# Refining a minibinder against a protein-disulfide reductase

This site on a protein-disulfide reductase from Cucujiformia poses a mixed chemical problem. An extended loop offers backbone groups that need hydrogen-bond partners, while nearby helices place hydrophobic side chains among acidic ones. A binder has to cover the greasy patches without stranding polar groups away from water.

The target sequence: MKDAEDSVPSVNTAKYLDEKVNIETLVGKHILTKDGQVISVCRHFKAKKILIYFFSAAWAPAIDVIARLKSLYVENLNRNTRMEIIFVSSDTDESTFNQYFAEQGPWCAIPFRSAICDELRWMYGITCLPQIIVIRTDGTVITRKGKDELESLGNNVIVCWAEYIQQ

The starting 65-residue minibinder: MRREFPVRIPNVTIYREDGEFWLEPTRRFLEAIKAERGLSEEEALAYIALRYQARLREFRRRYER

Backbone model:
Amino acid sequence: MKDAEDSVPSVNTAKYLDEKVNIETLVGKHILTKDGQVISVCRHFKAKKILIYFFSAAWAPAIDVIARLKSLYVENLNRNTRMEIIFVSSDTDESTFNQYFAEQGPWCAIPFRSAICDELRWMYGITCLPQIIVIRTDGTVITRKGKDELESLGNNVIVCWAEYIQQ
Amino acid sequence: MRREFPVRIPNVTIYREDGEFWLEPTRRFLEAIKAERGLSEEEALAYIALRYQARLREFRRRYER
């Protein structure tokens, strides 16, 4: 920690670049369903190609965003675009978390107090709420401006995001 | 489009040195991972590298064409 070249730690990435991307590194091992079940991420995401992170908390006014996400979720089902929405909570009280999630649509959440929630906020630089980050399930970022895009394009945005499924 | 290094993204900088990519987290991010996951510094760096795998593959593809 005292040498000038060692004052800022770094890691050679070559060893890690060829490892298979594990969906658990993107969401964690378990997710909470709308009906209160904690289920395996690997099984749930087996056929999914697009992951929509919804970063929010009960104290952040998101009524319009939630309404738009509910409409988008219906459009995803109608089109079978293989998307999933995951609520990433910044709530610090479990009762508050549960009440706020209950007001949302029929998507999933990362379970209350999961360590990966903070890590995701660090990775994507989440400094204000709500925010929407859209990625492919291989980890590739589709957009960091998902909230603005959803507000601008409405349900039509699903076509734009779905085109990133192609190889 | 991205031909210049180092590349700065939230809480991480990516360097290219001797044909290989290196990942450098901010001290704050690294310490947060160490504390949250109960990892040594070396383990936390490995963990972070795995989390950024897809982004790093994107850079490799752009530079190896």

Nothing here is measured: both structures and outcomes are computed predictions. Each trial makes substitutions in the template, the best binder so far, and is compared with it.

## 1. Binder positions 24 and 28

The variant with phenylalanine in place of Glu24 and tryptophan in place of Arg28 is annotated as lowering predicted affinity. In the template, strand residue Glu24 lies against target Val8 and Ser10, and Arg28, in the first helix, against target Trp122. The variant has no reliable placement, so whether either aromatic ring is too bulky remains open.

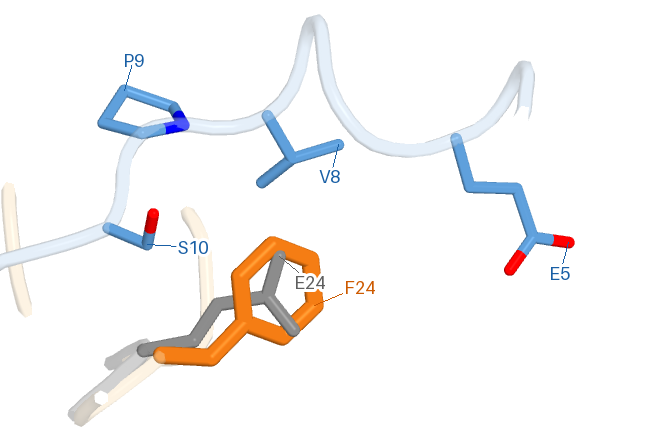
Phenylalanine in place of Glu24 near target Val8, Pro9 and Ser10, with the old side chain gray, the new one orange and target residues blue. Dashes in these pictures mark polar contacts in a single prediction; the text goes by what most predictions agree on, which may be fewer bonds.

## 2. Binder positions 11 and 21

With valine in place of Asn11 and glutamine in place of Phe21, predicted affinity comes out far behind the template's. The binding geometry becomes uncertain. Loop residue Asn11 hydrogen-bonds to the backbone of target Trp122, which valine's side chain cannot do. Phe21 pairs with target Thr13 through its backbone, so any harm from glutamine would probably be indirect.

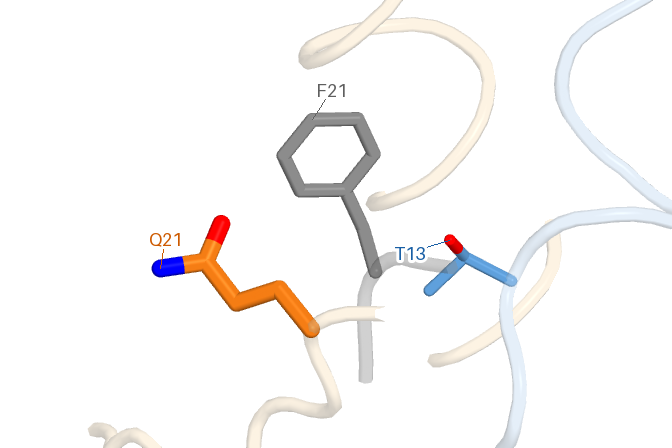
Glutamine in place of Phe21 beside target Thr13, laid onto the template's pose.

## 3. Binder positions 45, 46 and 57

When the second helix takes glutamate in place of Leu45, methionine in place of Ala46 and glutamate in place of Arg57, predicted binding should weaken sharply. No dependable complex emerges. Leu45 covers target Pro9 and Val11, Ala46 meets target Tyr16, and Arg57 hydrogen-bonds to the backbone of target Leu17 and Glu19. Charge on a hydrophobic patch, crowding and the loss of a donor could each contribute.

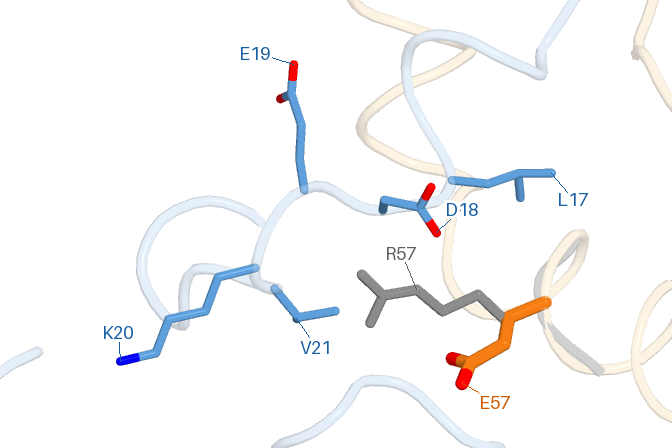
Glutamate in place of Arg57 near target Leu17, Asp18 and Glu19, laid onto the template's pose.

## 4. Binder positions 45 and 47

With phenylalanine in place of Leu45 and methionine in place of Tyr47, modelled affinity decreases. Methionine lacks the hydroxyl that lets Tyr47 hydrogen-bond to target Glu119, and phenylalanine may fit target Pro9 and Val11 less well. These are inferences, since the variant's position is unresolved.

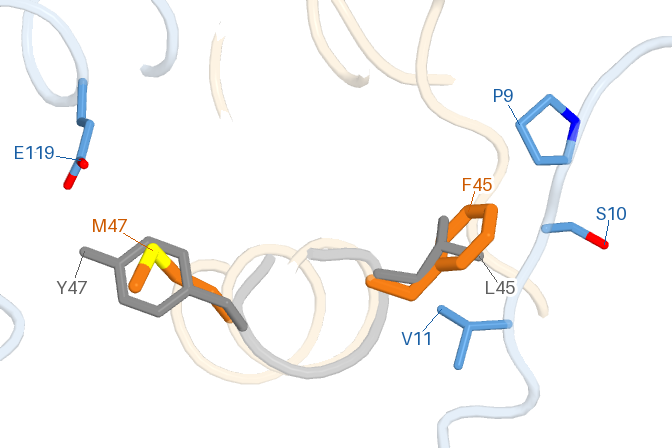
Phenylalanine in place of Leu45 and methionine in place of Tyr47 near target Pro9, Val11 and Glu119, laid onto the template's pose.

## 5. Binder position 50

Isoleucine in place of Leu50 is predicted to be affinity-lowering. Leu50 rests on target Tyr16 and Glu19, whereas the variant cannot be docked with confidence. The two side chains are isomers, but isoleucine branches nearer the backbone, suggesting that shape matters here beyond hydrophobicity.

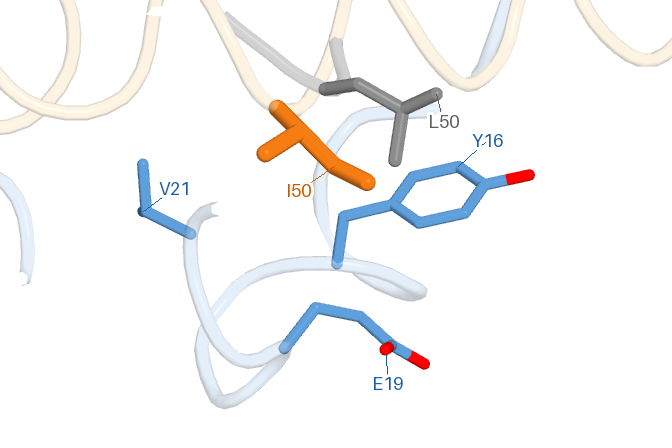
Isoleucine in place of Leu50 near target Tyr16, Glu19 and Val21.

## 6. Binder positions 45 and 56

With methionine in place of Leu45 and valine in place of Leu56, computed affinity falls behind the template's. Both leucines make nonpolar contacts, Leu45 with target Pro9 and Val11, and Leu56 with target Thr13 and Leu17. Flexible methionine may cover its patch less snugly, but with no trustworthy structure, neither substitution can be singled out.

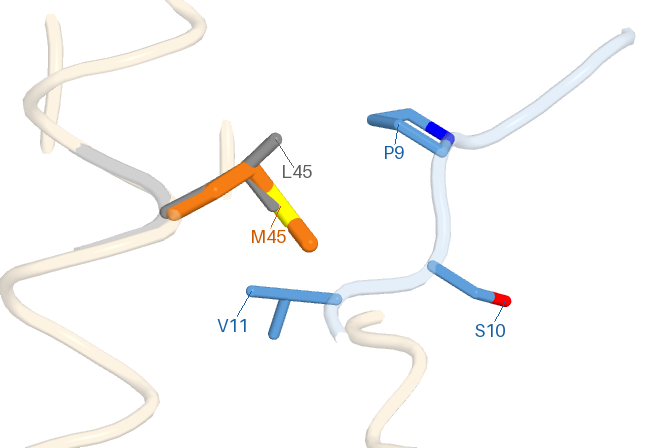
Methionine in place of Leu45 near target Pro9, Ser10 and Val11.

## 7. Binder positions 10 and 50

With glycine in place of Pro10 and isoleucine in place of Leu50, binding is expected to weaken. Again the placement is uncertain. Pro10 touches target Tyr124 and Gly125, and glycine would loosen its loop. Isoleucine is already unfavorable alone, however, so glycine's effect is unknown.

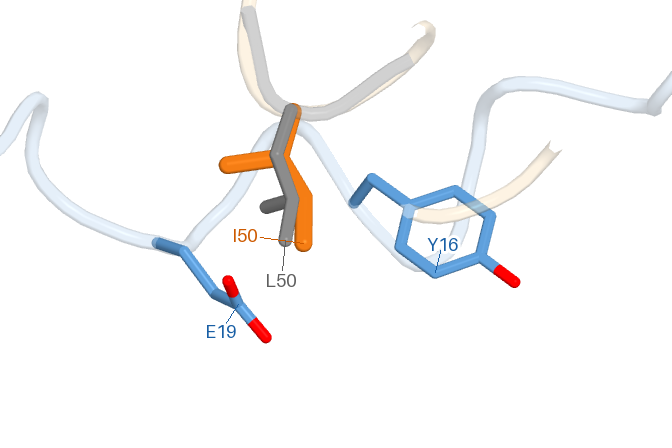
Isoleucine in place of Leu50 near target Tyr16 and Glu19.

## 8. Binder position 17

With arginine in place of Glu17, predicted affinity increases. Neither residue at this strand position keeps a steady contact with the target, so contacts do not explain the gain. The charge reversal might act at a distance or on the binder's own fold. Arg17 enters the template.

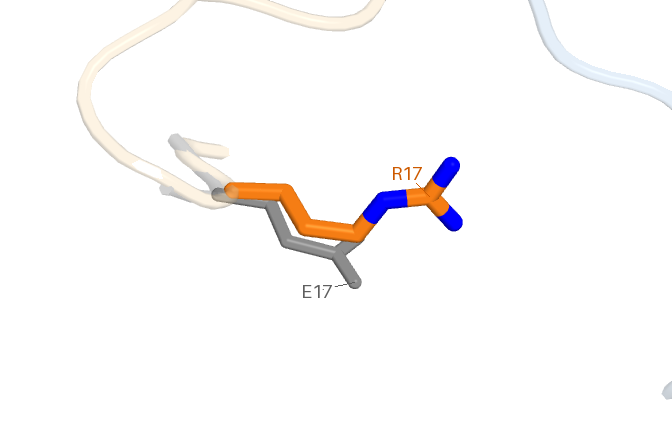
Arginine in place of Glu17, with no target residue close enough to be drawn.

## 9. Binder position 53

Arginine in place of Gln53 is annotated as strongly lowering predicted affinity. From the second helix, Gln53 hydrogen-bonds to the backbone of target Tyr16 and Glu19 and lies against target Leu17 and Val21. Arginine is longer and charged, and in this template it yields no well-defined complex to explain the loss.

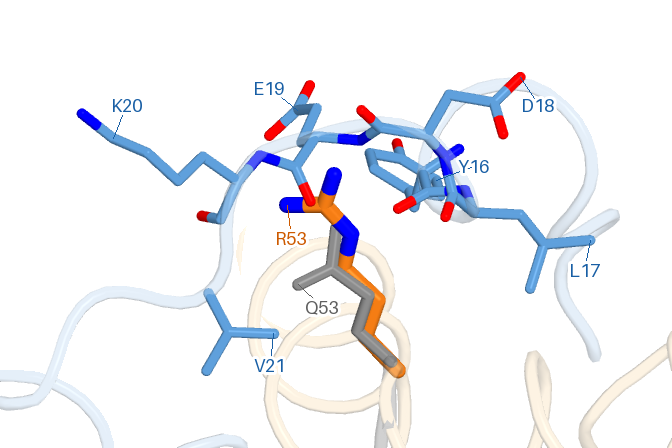
Arginine in place of Gln53 near target Tyr16, Leu17, Glu19 and Val21, laid onto the template's pose.

## 10. Binder positions 36 and 53

With leucine in place of Glu36 and arginine in place of Gln53, predicted affinity comes out ahead of the template's. Glu36 touches target Ala115 but sits near the like charge of target Asp118. Leucine removes that repulsion and packs against target Ala115, Asp118 and Glu119. Arg53 now hydrogen-bonds to the backbone of target Glu19 and Asp138.

Elsewhere, binder Phe29 gains contact with target Met123, and binder Arg37 and Tyr47 with target Thr25, while binder Pro10 and Ala54 lose contacts. Only Leu36 separates this variant from the previous one, so it appears to make Arg53 workable, though it is untested alone. Both are carried forward.

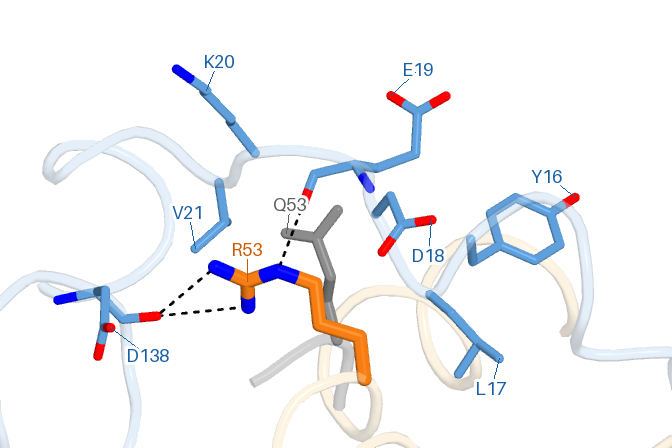
Arginine in place of Gln53 near target Leu17, Glu19, Val21 and Asp138.

## 11. Binder positions 11, 36 and 56

With tyrosine in place of Asn11, alanine in place of Leu36 and isoleucine in place of Leu56, binding is expected to weaken greatly. The variant finds no convincing orientation. Tyrosine may forfeit the hydrogen bond to target Trp122, alanine offers less surface to target Ala115, Asp118 and Glu119, and isoleucine presents a different shape to target Thr13 and Leu17.

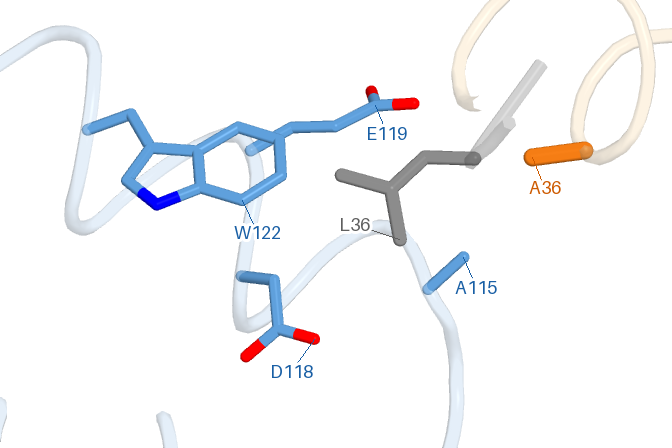
Alanine in place of Leu36 near target Ala115, Asp118, Glu119 and Trp122.

## 12. Binder position 11

With only tyrosine in place of Asn11, modelled affinity decreases steeply. The pose is again unreliable, so this substitution could by itself account for the preceding result. Together with the valine variant, it suggests that the backbone of target Trp122 needs a short polar partner.

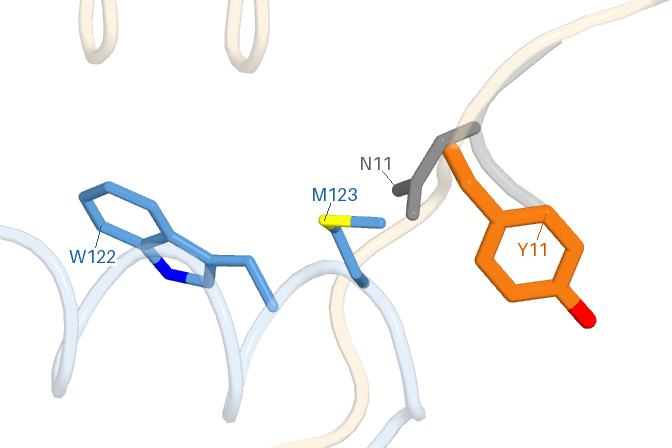
Tyrosine in place of Asn11 near target Trp122 and Met123.

## 13. Binder position 53

Lysine in place of Arg53 is predicted to be strongly affinity-lowering. Lysine keeps the hydrogen bond to target Glu19 and contact with target Val21, but loses target Asp138 and Leu17. Binder Leu56 also leaves target Leu17, and binder Arg60 loses its salt bridge to target Asp18. Positive charge is apparently insufficient: arginine's broad guanidinium group can bridge backbone sites that lysine's single amine does not.

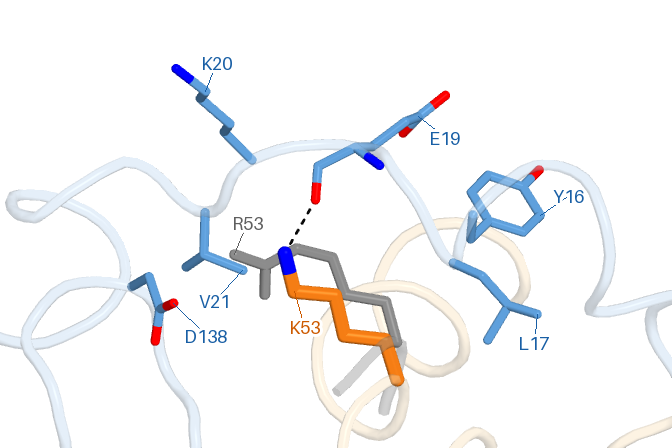
Lysine in place of Arg53 near target Leu17, Glu19, Val21 and Asp138.

## 14. Binder positions 22, 23 and 56

With tyrosine in place of Trp22, isoleucine in place of Leu23 and valine in place of Leu56, computed affinity pulls ahead of the template's. The smaller ring at 22 gives up target Ser10 but keeps target Val11 and Asn12. Ile23 preserves the backbone pairing with target Val11 while its packing moves to target Thr13; its branching may suit the strand. Val56 retains leucine's partners.

Binder Ala49 gains target Val11 and binder Arg53 gains target Tyr16, although the binder's Arg60 salt bridge is lost. All three substitutions are carried forward, with none individually credited. Val56 also appears in trial 6, showing that a losing combination can contain a tolerable member.

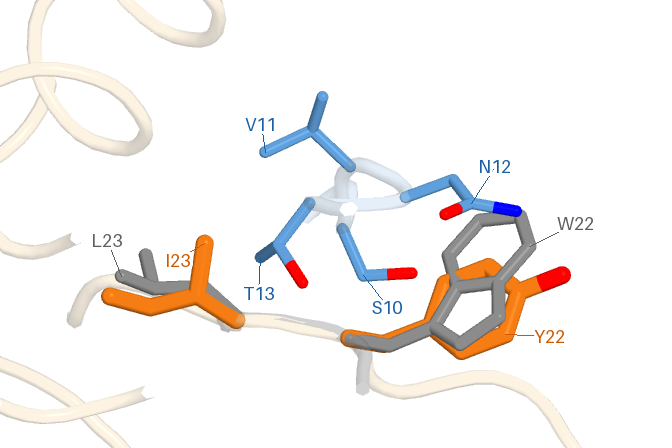
Tyrosine in place of Trp22 and isoleucine in place of Leu23 along target Ser10, Val11, Asn12 and Thr13.

## 15. Binder positions 20, 51 and 60

With proline in place of Glu20, glutamine in place of Arg51 and isoleucine in place of Arg60, predicted binding should weaken. Pro20 loses the hydrogen bond to target Asn12. Gln51 keeps target Met123 but loses target Thr25 and the salt bridge to target Glu119. Position 60 only grazes target Leu17 either way. Binder Arg37 and Tyr47 also leave target Thr25, and renewed contacts from binder Pro10 and Arg28 apparently do not compensate.

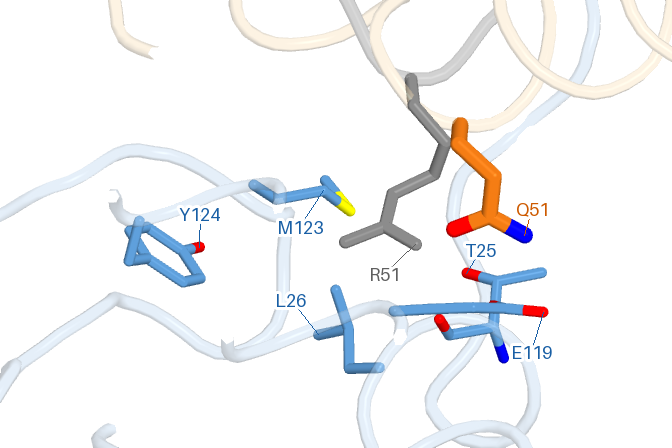
Glutamine in place of Arg51 near target Thr25, Glu119 and Met123.

## 16. Binder positions 22, 23 and 57

With glutamine in place of Tyr22, methionine in place of Ile23 and isoleucine in place of Arg57, predicted affinity drops sharply. Gln22 hydrogen-bonds to target Ser10 but leaves target Asn12, while binder Tyr15 loses target Ser10 and binder Leu45 loses target Val11. Met23 keeps the backbone pairing. Ile57 touches target Leu17 without arginine's hydrogen bond. Poorer coverage of the target loop and the missing donor are both plausible causes.

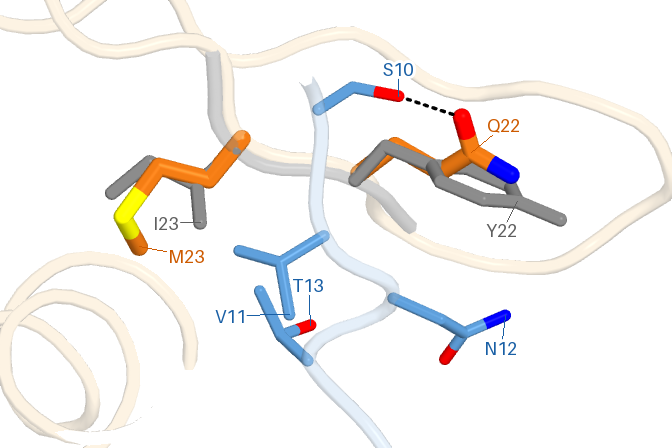
Glutamine in place of Tyr22 and methionine in place of Ile23 along target Ser10, Val11, Asn12 and Thr13.

## 17. Binder positions 20, 27 and 36

The variant with aspartate in place of Glu20, lysine in place of Arg27 and glutamine in place of Leu36 is annotated as greatly lowering predicted affinity. Asp20 keeps its contacts with target Asn12, but Lys27 loses arginine's hold on target Ser7 and Val8. Gln36 trades leucine's packing for a hydrogen bond to target Asp118. The binder shifts, shedding the contacts with target Met123 and Thr25 gained in trial 10. Positions 27 and 36 are the likelier causes, though neither is isolated.

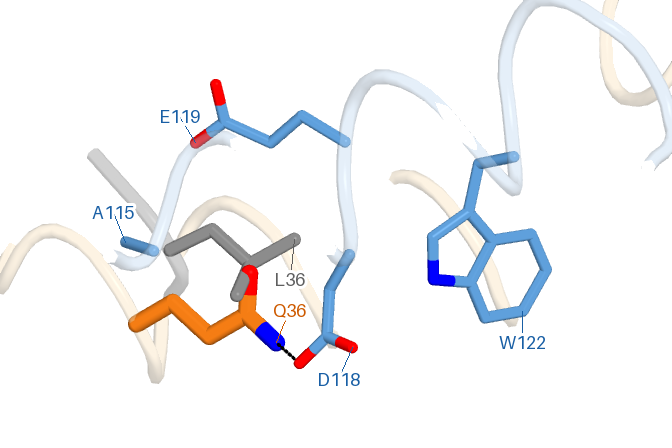
Glutamine in place of Leu36 near target Ala115, Asp118, Glu119 and Trp122.

## The resulting design

The best design comes from trial 14 and carries Arg17, Tyr22, Ile23, Leu36, Arg53 and Val56. Its interface is confidently modelled, and its predicted binding is far better than the starting design's.

Its sequence: MRREFPVRIPNVTIYRRDGEFYIEPTRRFLEAIKALRGLSEEEALAYIALRYRARVREFRRRYER

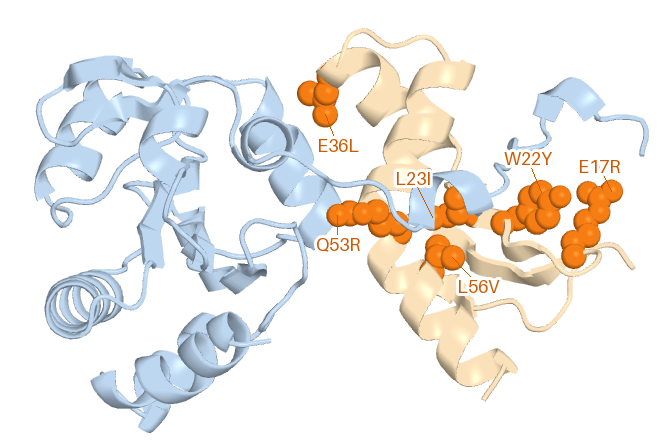
The final complex, with the target pale blue, the binder pale orange and side chains that differ from the start as orange spheres.

## What this target wants

The predictions favor a binder strand that pairs with target Val11 and Thr13 through positions 21 and 23, with an aromatic at 22 and leucine at 45 covering that loop. They favor leucine at binder position 50, and at 36, where it lies against the acidic target helix without repelling Asp118.

Polar anchors complete the modelled interface. Binder Asn11, Arg27, Arg53 and Arg57 hydrogen-bond to target backbone, while binder Arg37, Tyr47 and Arg51 engage target Glu119. Arg53 is favored in the company of Leu36, and Arg17 helps without steady contact.

The clearest substitutions to avoid are tyrosine at 11, isoleucine at 50, lysine at 53, and arginine at 53 while Glu36 remains. Combinations that remove polar anchors also fare poorly in the predictions, although the blame within them is uncertain.